A methionine sits among leucines and phenylalanines on a helical face of the target, a bacterial response regulator. A 63-residue minibinder lies across this face.

Target sequence: MVVLVINEDFLLRKLVCTFFEMNGYKVVEARSYAEGYMRANAYKPQALVIDNILDSVSCLATCKKIQSLPNMETAEFVIFTNYENELLDTSSIKLKGTLTKPYILSKLREYFPPLNREYPPDTSYYIH

Starting binder: MDKKEFRKLIFELADEISKKKKISEKYRKEIKRLASMMIEEYEENGLPPKELIRIFVRVLKAL

Predicted complex (target, then binder):
Amino acid sequence: MVVLVINEDFLLRKLVCTFFEMNGYKVVEARSYAEGYMRANAYKPQALVIDNILDSVSCLATCKKIQSLPNMETAEFVIFTNYENELLDTSSIKLKGTLTKPYILSKLREYFPPLNREYPPDTSYYIH
Amino acid sequence: MDKKEFRKLIFELADEISKKKKISEKYRKEIKRLASMMIEEYEENGLPPKELIRIFVRVLKAL
């Protein structure tokens, strides 16, 4: 499963991408909406984690453009926000949910379960 | 692992990795941001501390 991460903040982008890589997802990075659009077209991700606002521009126009690409009709969007103000209307995109600090990894874990684990959970693999 | 032990380990790892990589002063703020995020995820949401430590170390090494 391929996920596209669109965020200009180096630390946040690396945190999110590291989560996906360690949990068995393939990840593609982008630092701007324009780069994100091009990489969505090239890699056809099944999901996107996209920053709500870059350079004072909302992600919604970019989400609509990506969703209109061939074979992208079913892609799901996760929008990264600074707080819980719902920006208006996401009814035109397939929204999976939102992320906000400080609950980035816990929400990612909720939206994107690990793909590469934990076949023998009955072995209590974390606790000794 | 209790909350004090996790906090101590996170800050010790940050210090050790920063010294070995000779990370510049401008990255110290980013390391503090990352440490705070790991602590919040552990204390507030109970994410596995081993996974948080692995993510923390990998991100720090990419700086």

That methionine is the target's M22. The binder meets the target through helices 2 and 3 and nearby loops. Below, positions 27 to 63 belong to the binder, and all other numbered residues to the target. Every structure and every change in binding comes from a computational model, and none is measured. Each variant is made from, and compared with, the best design so far.

## Variant 1

What does E41M/P48F, in helix 2 and the following loop, do?

Result: Predicted binding is about unchanged, and the starting design stays. E41 hydrogen-bonds to the target's S106 side chain and the backbone of I104, L105 and S106. Methionine cannot replicate this and rests against P102 and I104 in a shifted pose. F48 adds L105 and S106 to proline's contact with R109, so new packing may offset the lost bonds.

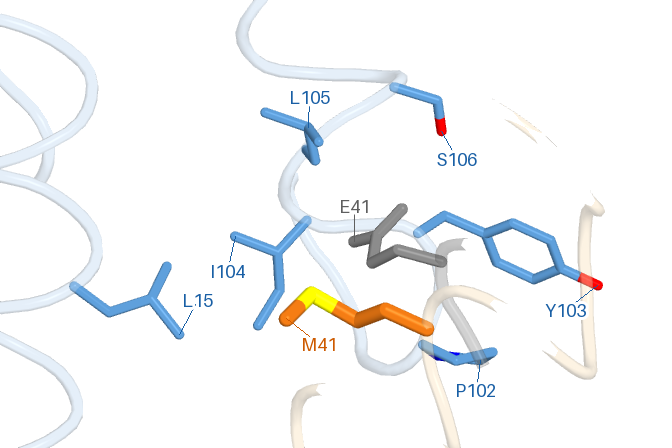
E41M near target P102 to S106, with the old side chain gray, the new one orange and target residues blue. The close-ups each come from a single predicted structure, whose polar contacts are dashed; the text counts only contacts that most of the models share.

## Variant 2

Can two leucines turn polar, as in L34R/L63N?

Result: The pair is predicted to weaken binding greatly and is dropped. L34 lay against the target's L11, and L63 against F10. The model cannot place the variant reliably, perhaps because these oily residues lose their nonpolar partners.

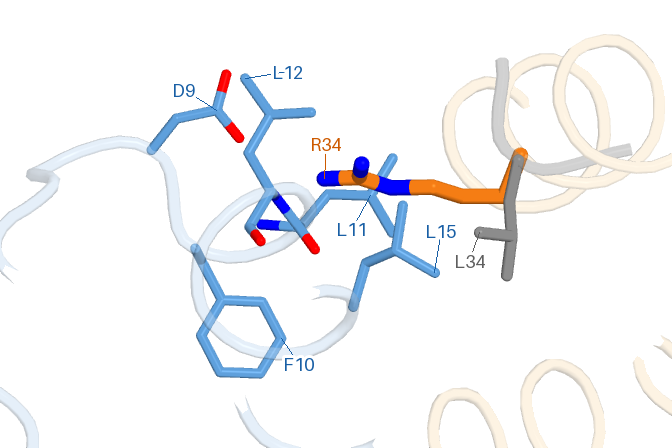
L34R near target F10, L11 and L15, with the variant laid onto the earlier pose.

## Variant 3

How does E30W/M37A, in helix 2, fare?

Result: Predicted affinity falls, so neither substitution is kept. W30 removes a negative charge near the target's D9 and touches F10 as well as L11. Alanine, however, gives up M37's contacts with L12 and L15, which may cost more than tryptophan adds.

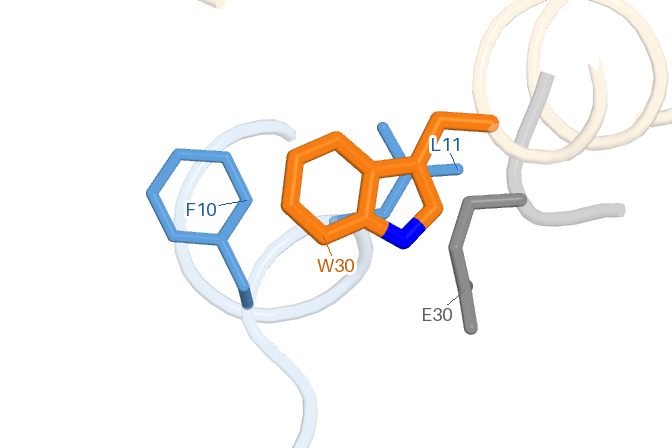
E30W beside target F10 and L11.

## Variant 4

What follows from R54D/I55L, in helix 3?

Result: This is a predicted gain, and both substitutions carry forward. I55 touched the target's T18, M22 and L105, and leucine adds L15 and F19. Branching farther from the backbone, it may fit this hydrophobic patch better. D54 contacts M22 as arginine did, but its charge reversal could also contribute.

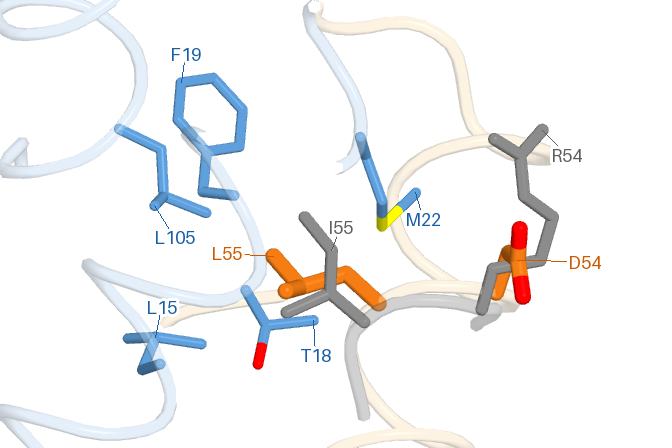
I55L and R54D by target L15, T18, F19, M22 and L105.

## Variant 5

Does E30M/A62V, placing nonpolar groups on both helices, matter?

Result: Predicted affinity holds about level, and the pair is set aside. M30 meets the target's F10, whereas glutamate lay by D9 and L11. V62 touches K14 just as alanine did. The pose shifts, trading some contacts for others.

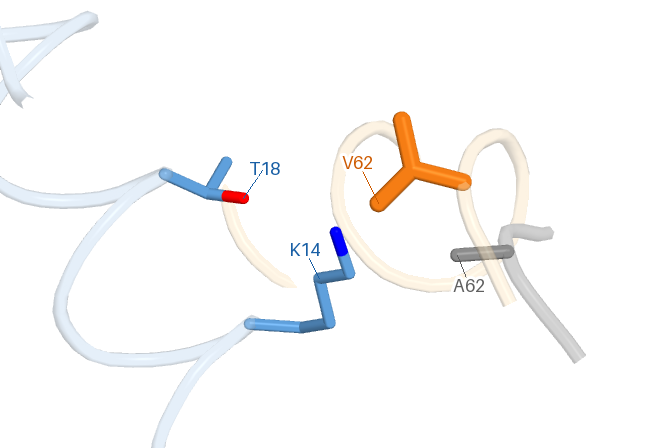
A62V near target K14 and T18.

## Variant 6

What about L47M/A62Q, in the loop and helix 3?

Result: Predicted binding is much the same, so the best design so far stands. The binder adopts a different pose, with position 47 moving from the target's L105 and S106 to L11, and position 62 leaving K14. That rearrangement obscures how either side chain suits the original site.

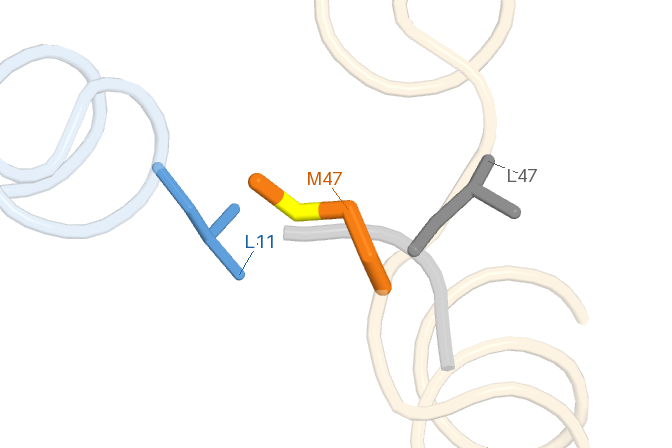
L47M near target L11, with the old binder laid onto the new pose.

## Variant 7

How does E41I/L55M, one substitution per helix, compare?

Result: The predicted loss is large, and the variant is discarded. M55 reaches the same five target residues as leucine. I41 retains only L105 and none of glutamate's hydrogen bonds, making it the likelier cause, although the pose also shifts.

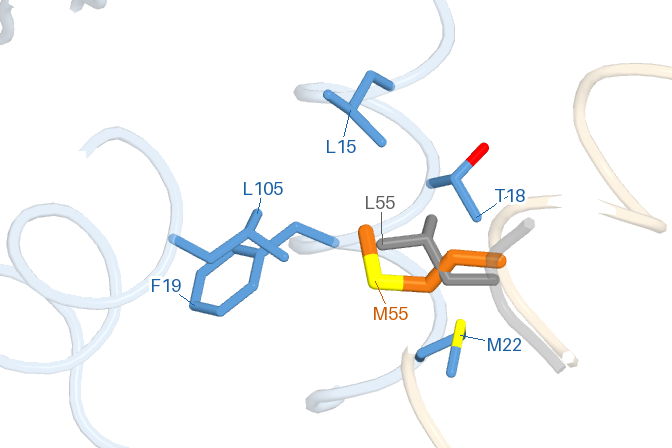
L55M among target L15, T18, F19, M22 and L105.

## Variant 8

What happens with M37Q/L55I, which restores the original isoleucine?

Result: Predicted binding is far weaker, so M37 and L55 stay. Polar Q37 only grazes the target's L15 and I104, where methionine sat snugly. I55 keeps T18 and M22 but loses L15, F19 and L105. Both helices appear to give up hydrophobic packing.

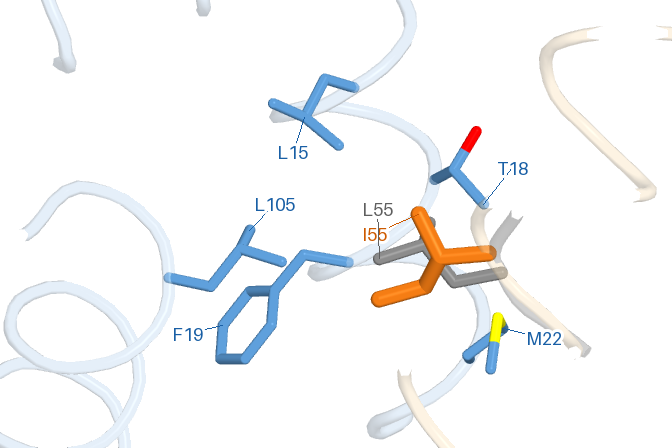
L55I near target L15, T18, F19, M22 and L105.

## Variant 9

What is the effect of R33E/E41Y, in helix 2?

Result: The variant is far inferior by the score and is not kept. Position 33, which had no lasting contact, gains a salt bridge to the target's K101. That apparently cannot compensate for Y41, which touches only L105 and makes none of glutamate's hydrogen bonds.

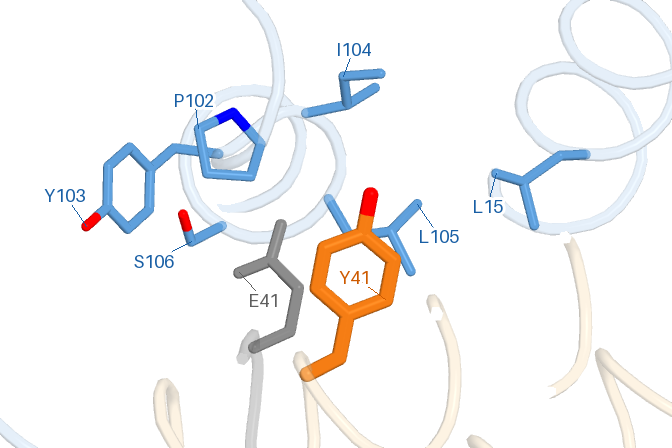
E41Y near target Y103, I104, L105 and S106.

## Variant 10

Where does P48Q/R58T, in the loop and helix 3, lead?

Result: Predicted affinity drops, and the pair is left behind. Position 48 merely brushes the target with either residue. R58 lay along the target's T18 and M22, while the shorter threonine reaches only T18, suggesting that length is useful here.

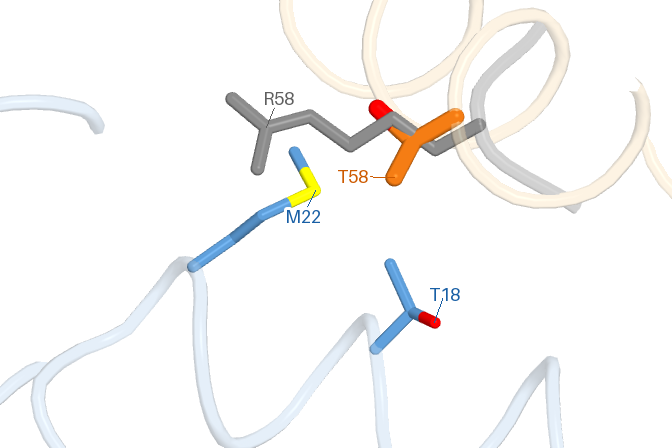
R58T beside target T18 and M22.

## Variant 11

How do the larger side chains of N45Q/R58W fare?

Result: They are predicted to weaken binding sharply and are dropped. N45 touched the target's Y103 and hydrogen-bonded to S106, while R58 covered T18 and M22. A rigid tryptophan may fit poorly there, but without a dependable pose the cause remains open.

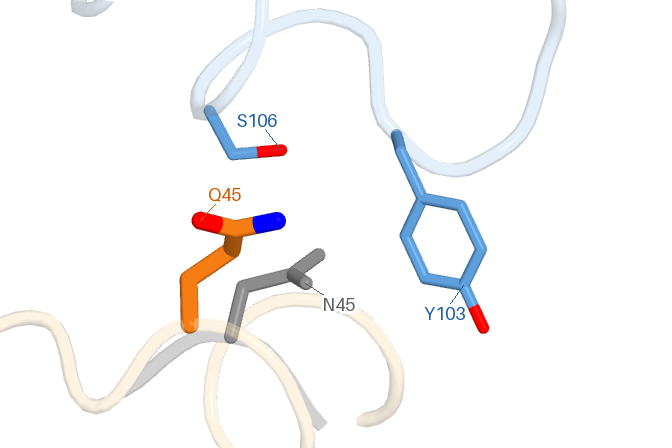
N45Q near target Y103 and S106, with the variant laid onto the earlier pose.

## Variant 12

What comes of replacing two glutamates in E40A/E51F?

Result: Predicted binding is stronger, and this becomes the best design so far. E51 formed a salt bridge with the target's R109 and a hydrogen bond with N23. Phenylalanine instead nestles against F19, M22, N23 and Y119, a largely nonpolar surface that plausibly suits a ring. A40 loses P102 and skims Y103, and its share of the gain is unknown.

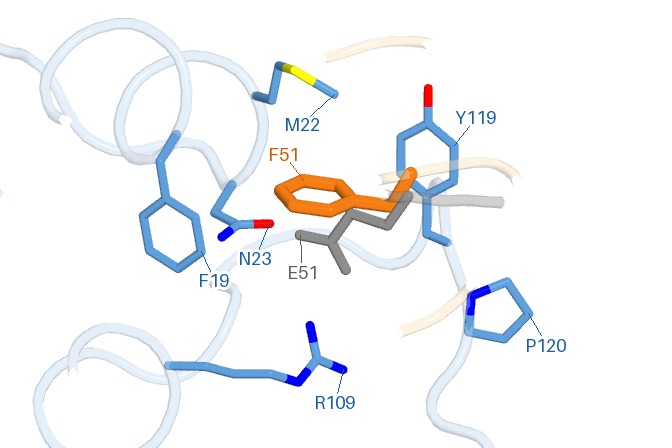
E51F among target F19, M22, N23, R109 and Y119.

## Variant 13

What do the two leucines of E41L/D54L bring?

Result: Predicted affinity falls steeply, so both acidic residues stay. L41 touches only the target's L105, without glutamate's hydrogen bonds. L54 keeps M22 but loses the hydrogen bond that D54 makes to Y119 in the best design so far. Either loss could matter.

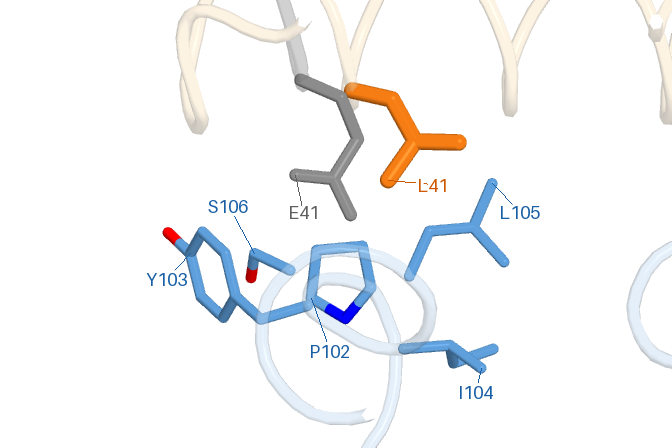
E41L near target Y103, I104, L105 and S106.

## Variant 14

How does E30D/E41R, in helix 2, compare?

Result: It brings a large predicted loss and is discarded. The shorter D30 hardly reaches the target's L11, and R41 retains only Y103. Backbone NH groups at the start of the target's I104 helix need a hydrogen-bond acceptor, which glutamate supplies and arginine's side chain does not.

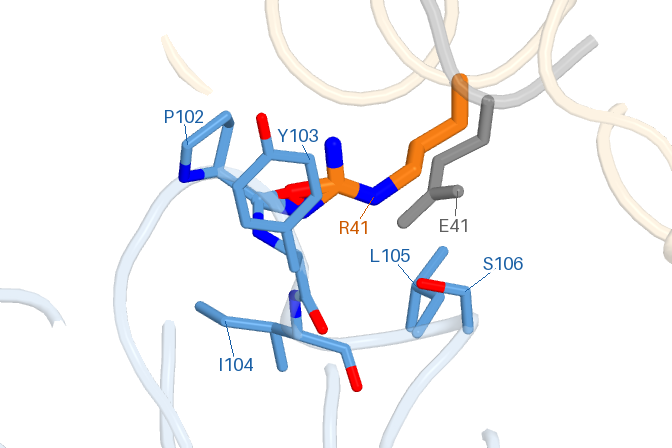
E41R near target Y103, I104, L105 and S106.

## Variant 15

What does N45T/L55Y, one substitution per helix, do?

Result: The variant is inferior by the score and is set aside. T45 touches the target's Y103 and S106 but loses asparagine's hydrogen bond. Y55 keeps leucine's partners, adds F19 and hydrogen-bonds to the L15 backbone. Yet the pose shifts and the binder's F51 loses M22, possibly because tyrosine crowds the patch.

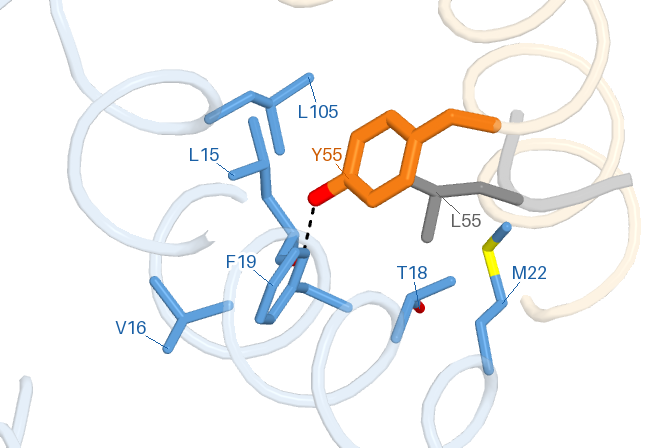
L55Y among target L15, T18, F19, M22 and L105.

## Variant 16

What if one side chain shrinks and another grows, in E41S/A62F?

Result: Predicted binding is weaker, and neither is kept. The binder docks differently, with neither new residue holding a stable target contact. Serine is probably too short to replace glutamate at the target's I104 to S106, and position 62 leaves K14.

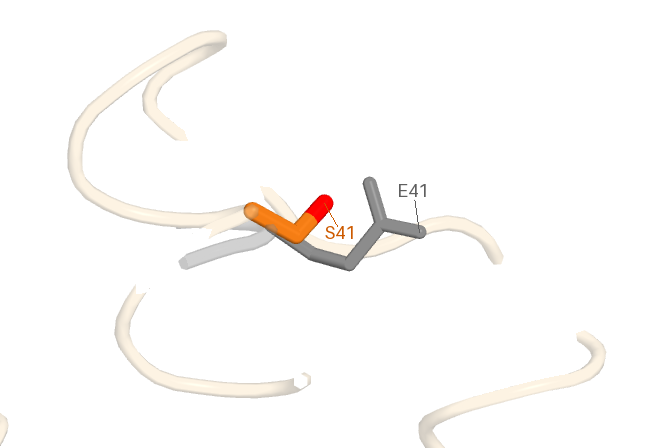
E41S with the old binder laid onto the new pose and no target residue close enough to draw.

## Variant 17

How does arginine fare alongside glycine, in E41R/A62G?

Result: This is a predicted loss, so the best design so far stands. In a different pose, R41 has no persistent target contact, and G62 leaves the target's K14 for a backbone hydrogen bond with Y119. Losing glutamate's bonds may unseat the binder, though glycine can also loosen a helix.

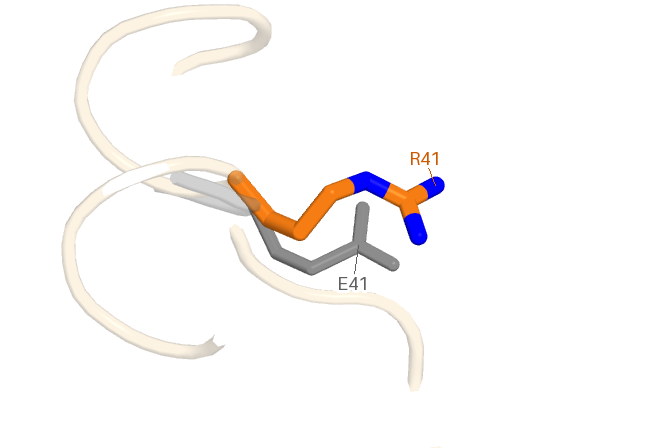
E41R with the old binder laid onto the new pose and no target residue near enough to show.

## Variant 18

What about N45K/A62H, near the ends of both helices?

Result: The pair is predicted to strengthen binding, and both carry forward. K45 gives up the hydrogen bond to the target's S106 but lies against both S106 and Y103. H62 keeps K14 and adds the aromatic F10. Broader packing at the interface's edges may explain the gain, though neither substitution is tested alone.

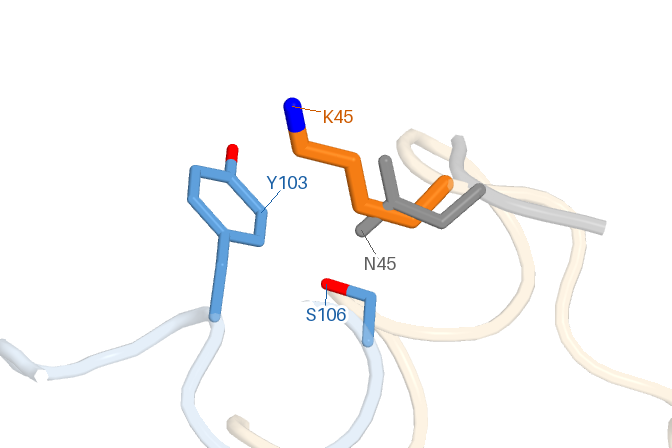
N45K beside target Y103 and S106.

## Variant 19

Are the related side chains of E41D/F51H interchangeable with the old ones?

Result: Predicted affinity falls a long way, and the variant is dropped. The pose changes, and neither new residue keeps a regular target contact. Aspartate, one carbon shorter, may not reach the target's I104 to S106 backbone. Histidine is more polar than phenylalanine and may suit F19, M22 and Y119 less well.

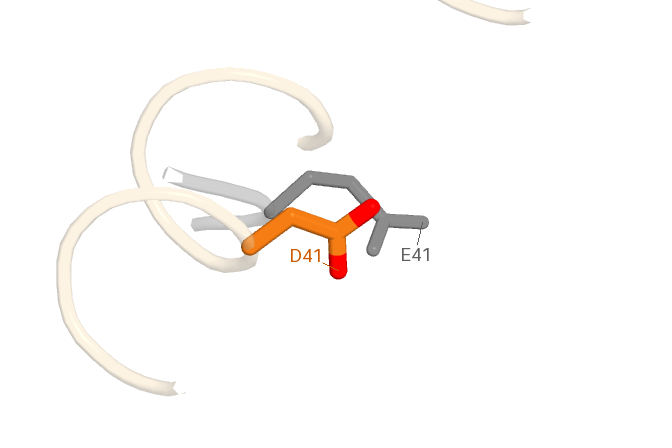
E41D with the old binder laid onto the new pose and no target residue within drawing range.

## The design and its target

The best design overall is variant 18, which carries E40A/N45K/E51F/R54D/I55L/A62H. Its predicted binding is far stronger than the starting design's, and its interface is modelled with confidence.

Final binder: MDKKEFRKLIFELADEISKKKKISEKYRKEIKRLASMMIAEYEEKGLPPKFLIDLFVRVLKHL

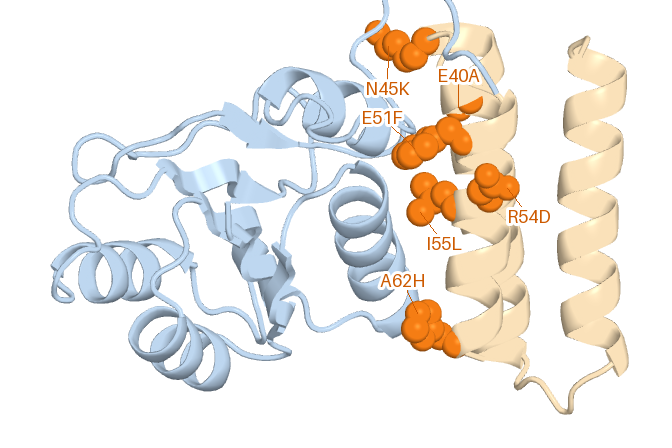
The final complex, with the target pale blue, the binder pale orange and side chains that differ from the start as orange spheres.

Because substitutions come in pairs, preferences at single positions are inferences. The predictions favor a broad hydrophobic surface with one polar anchor. That anchor is the binder's E41, accepting hydrogen bonds from the target's I104 to S106. Every variant replacing it has weaker predicted binding, except E41M/P48F, where added packing may compensate.

Against the target's L15, T18, F19, M22, L105 and Y119, the predictions favor leucine at binder position 55 and phenylalanine at 51, flanked by D54 and a long, flexible R58. Nonpolar L34, M37 and L63 cover the target's L15, I104, F10 and L11. At the edges, K45 suits Y103 and S106, and H62 suits F10 and K14.

The predictions argue against polar or tiny replacements for those nonpolar residues, against isoleucine or a bulky ring at 55, and against shortening E41 or reversing its charge.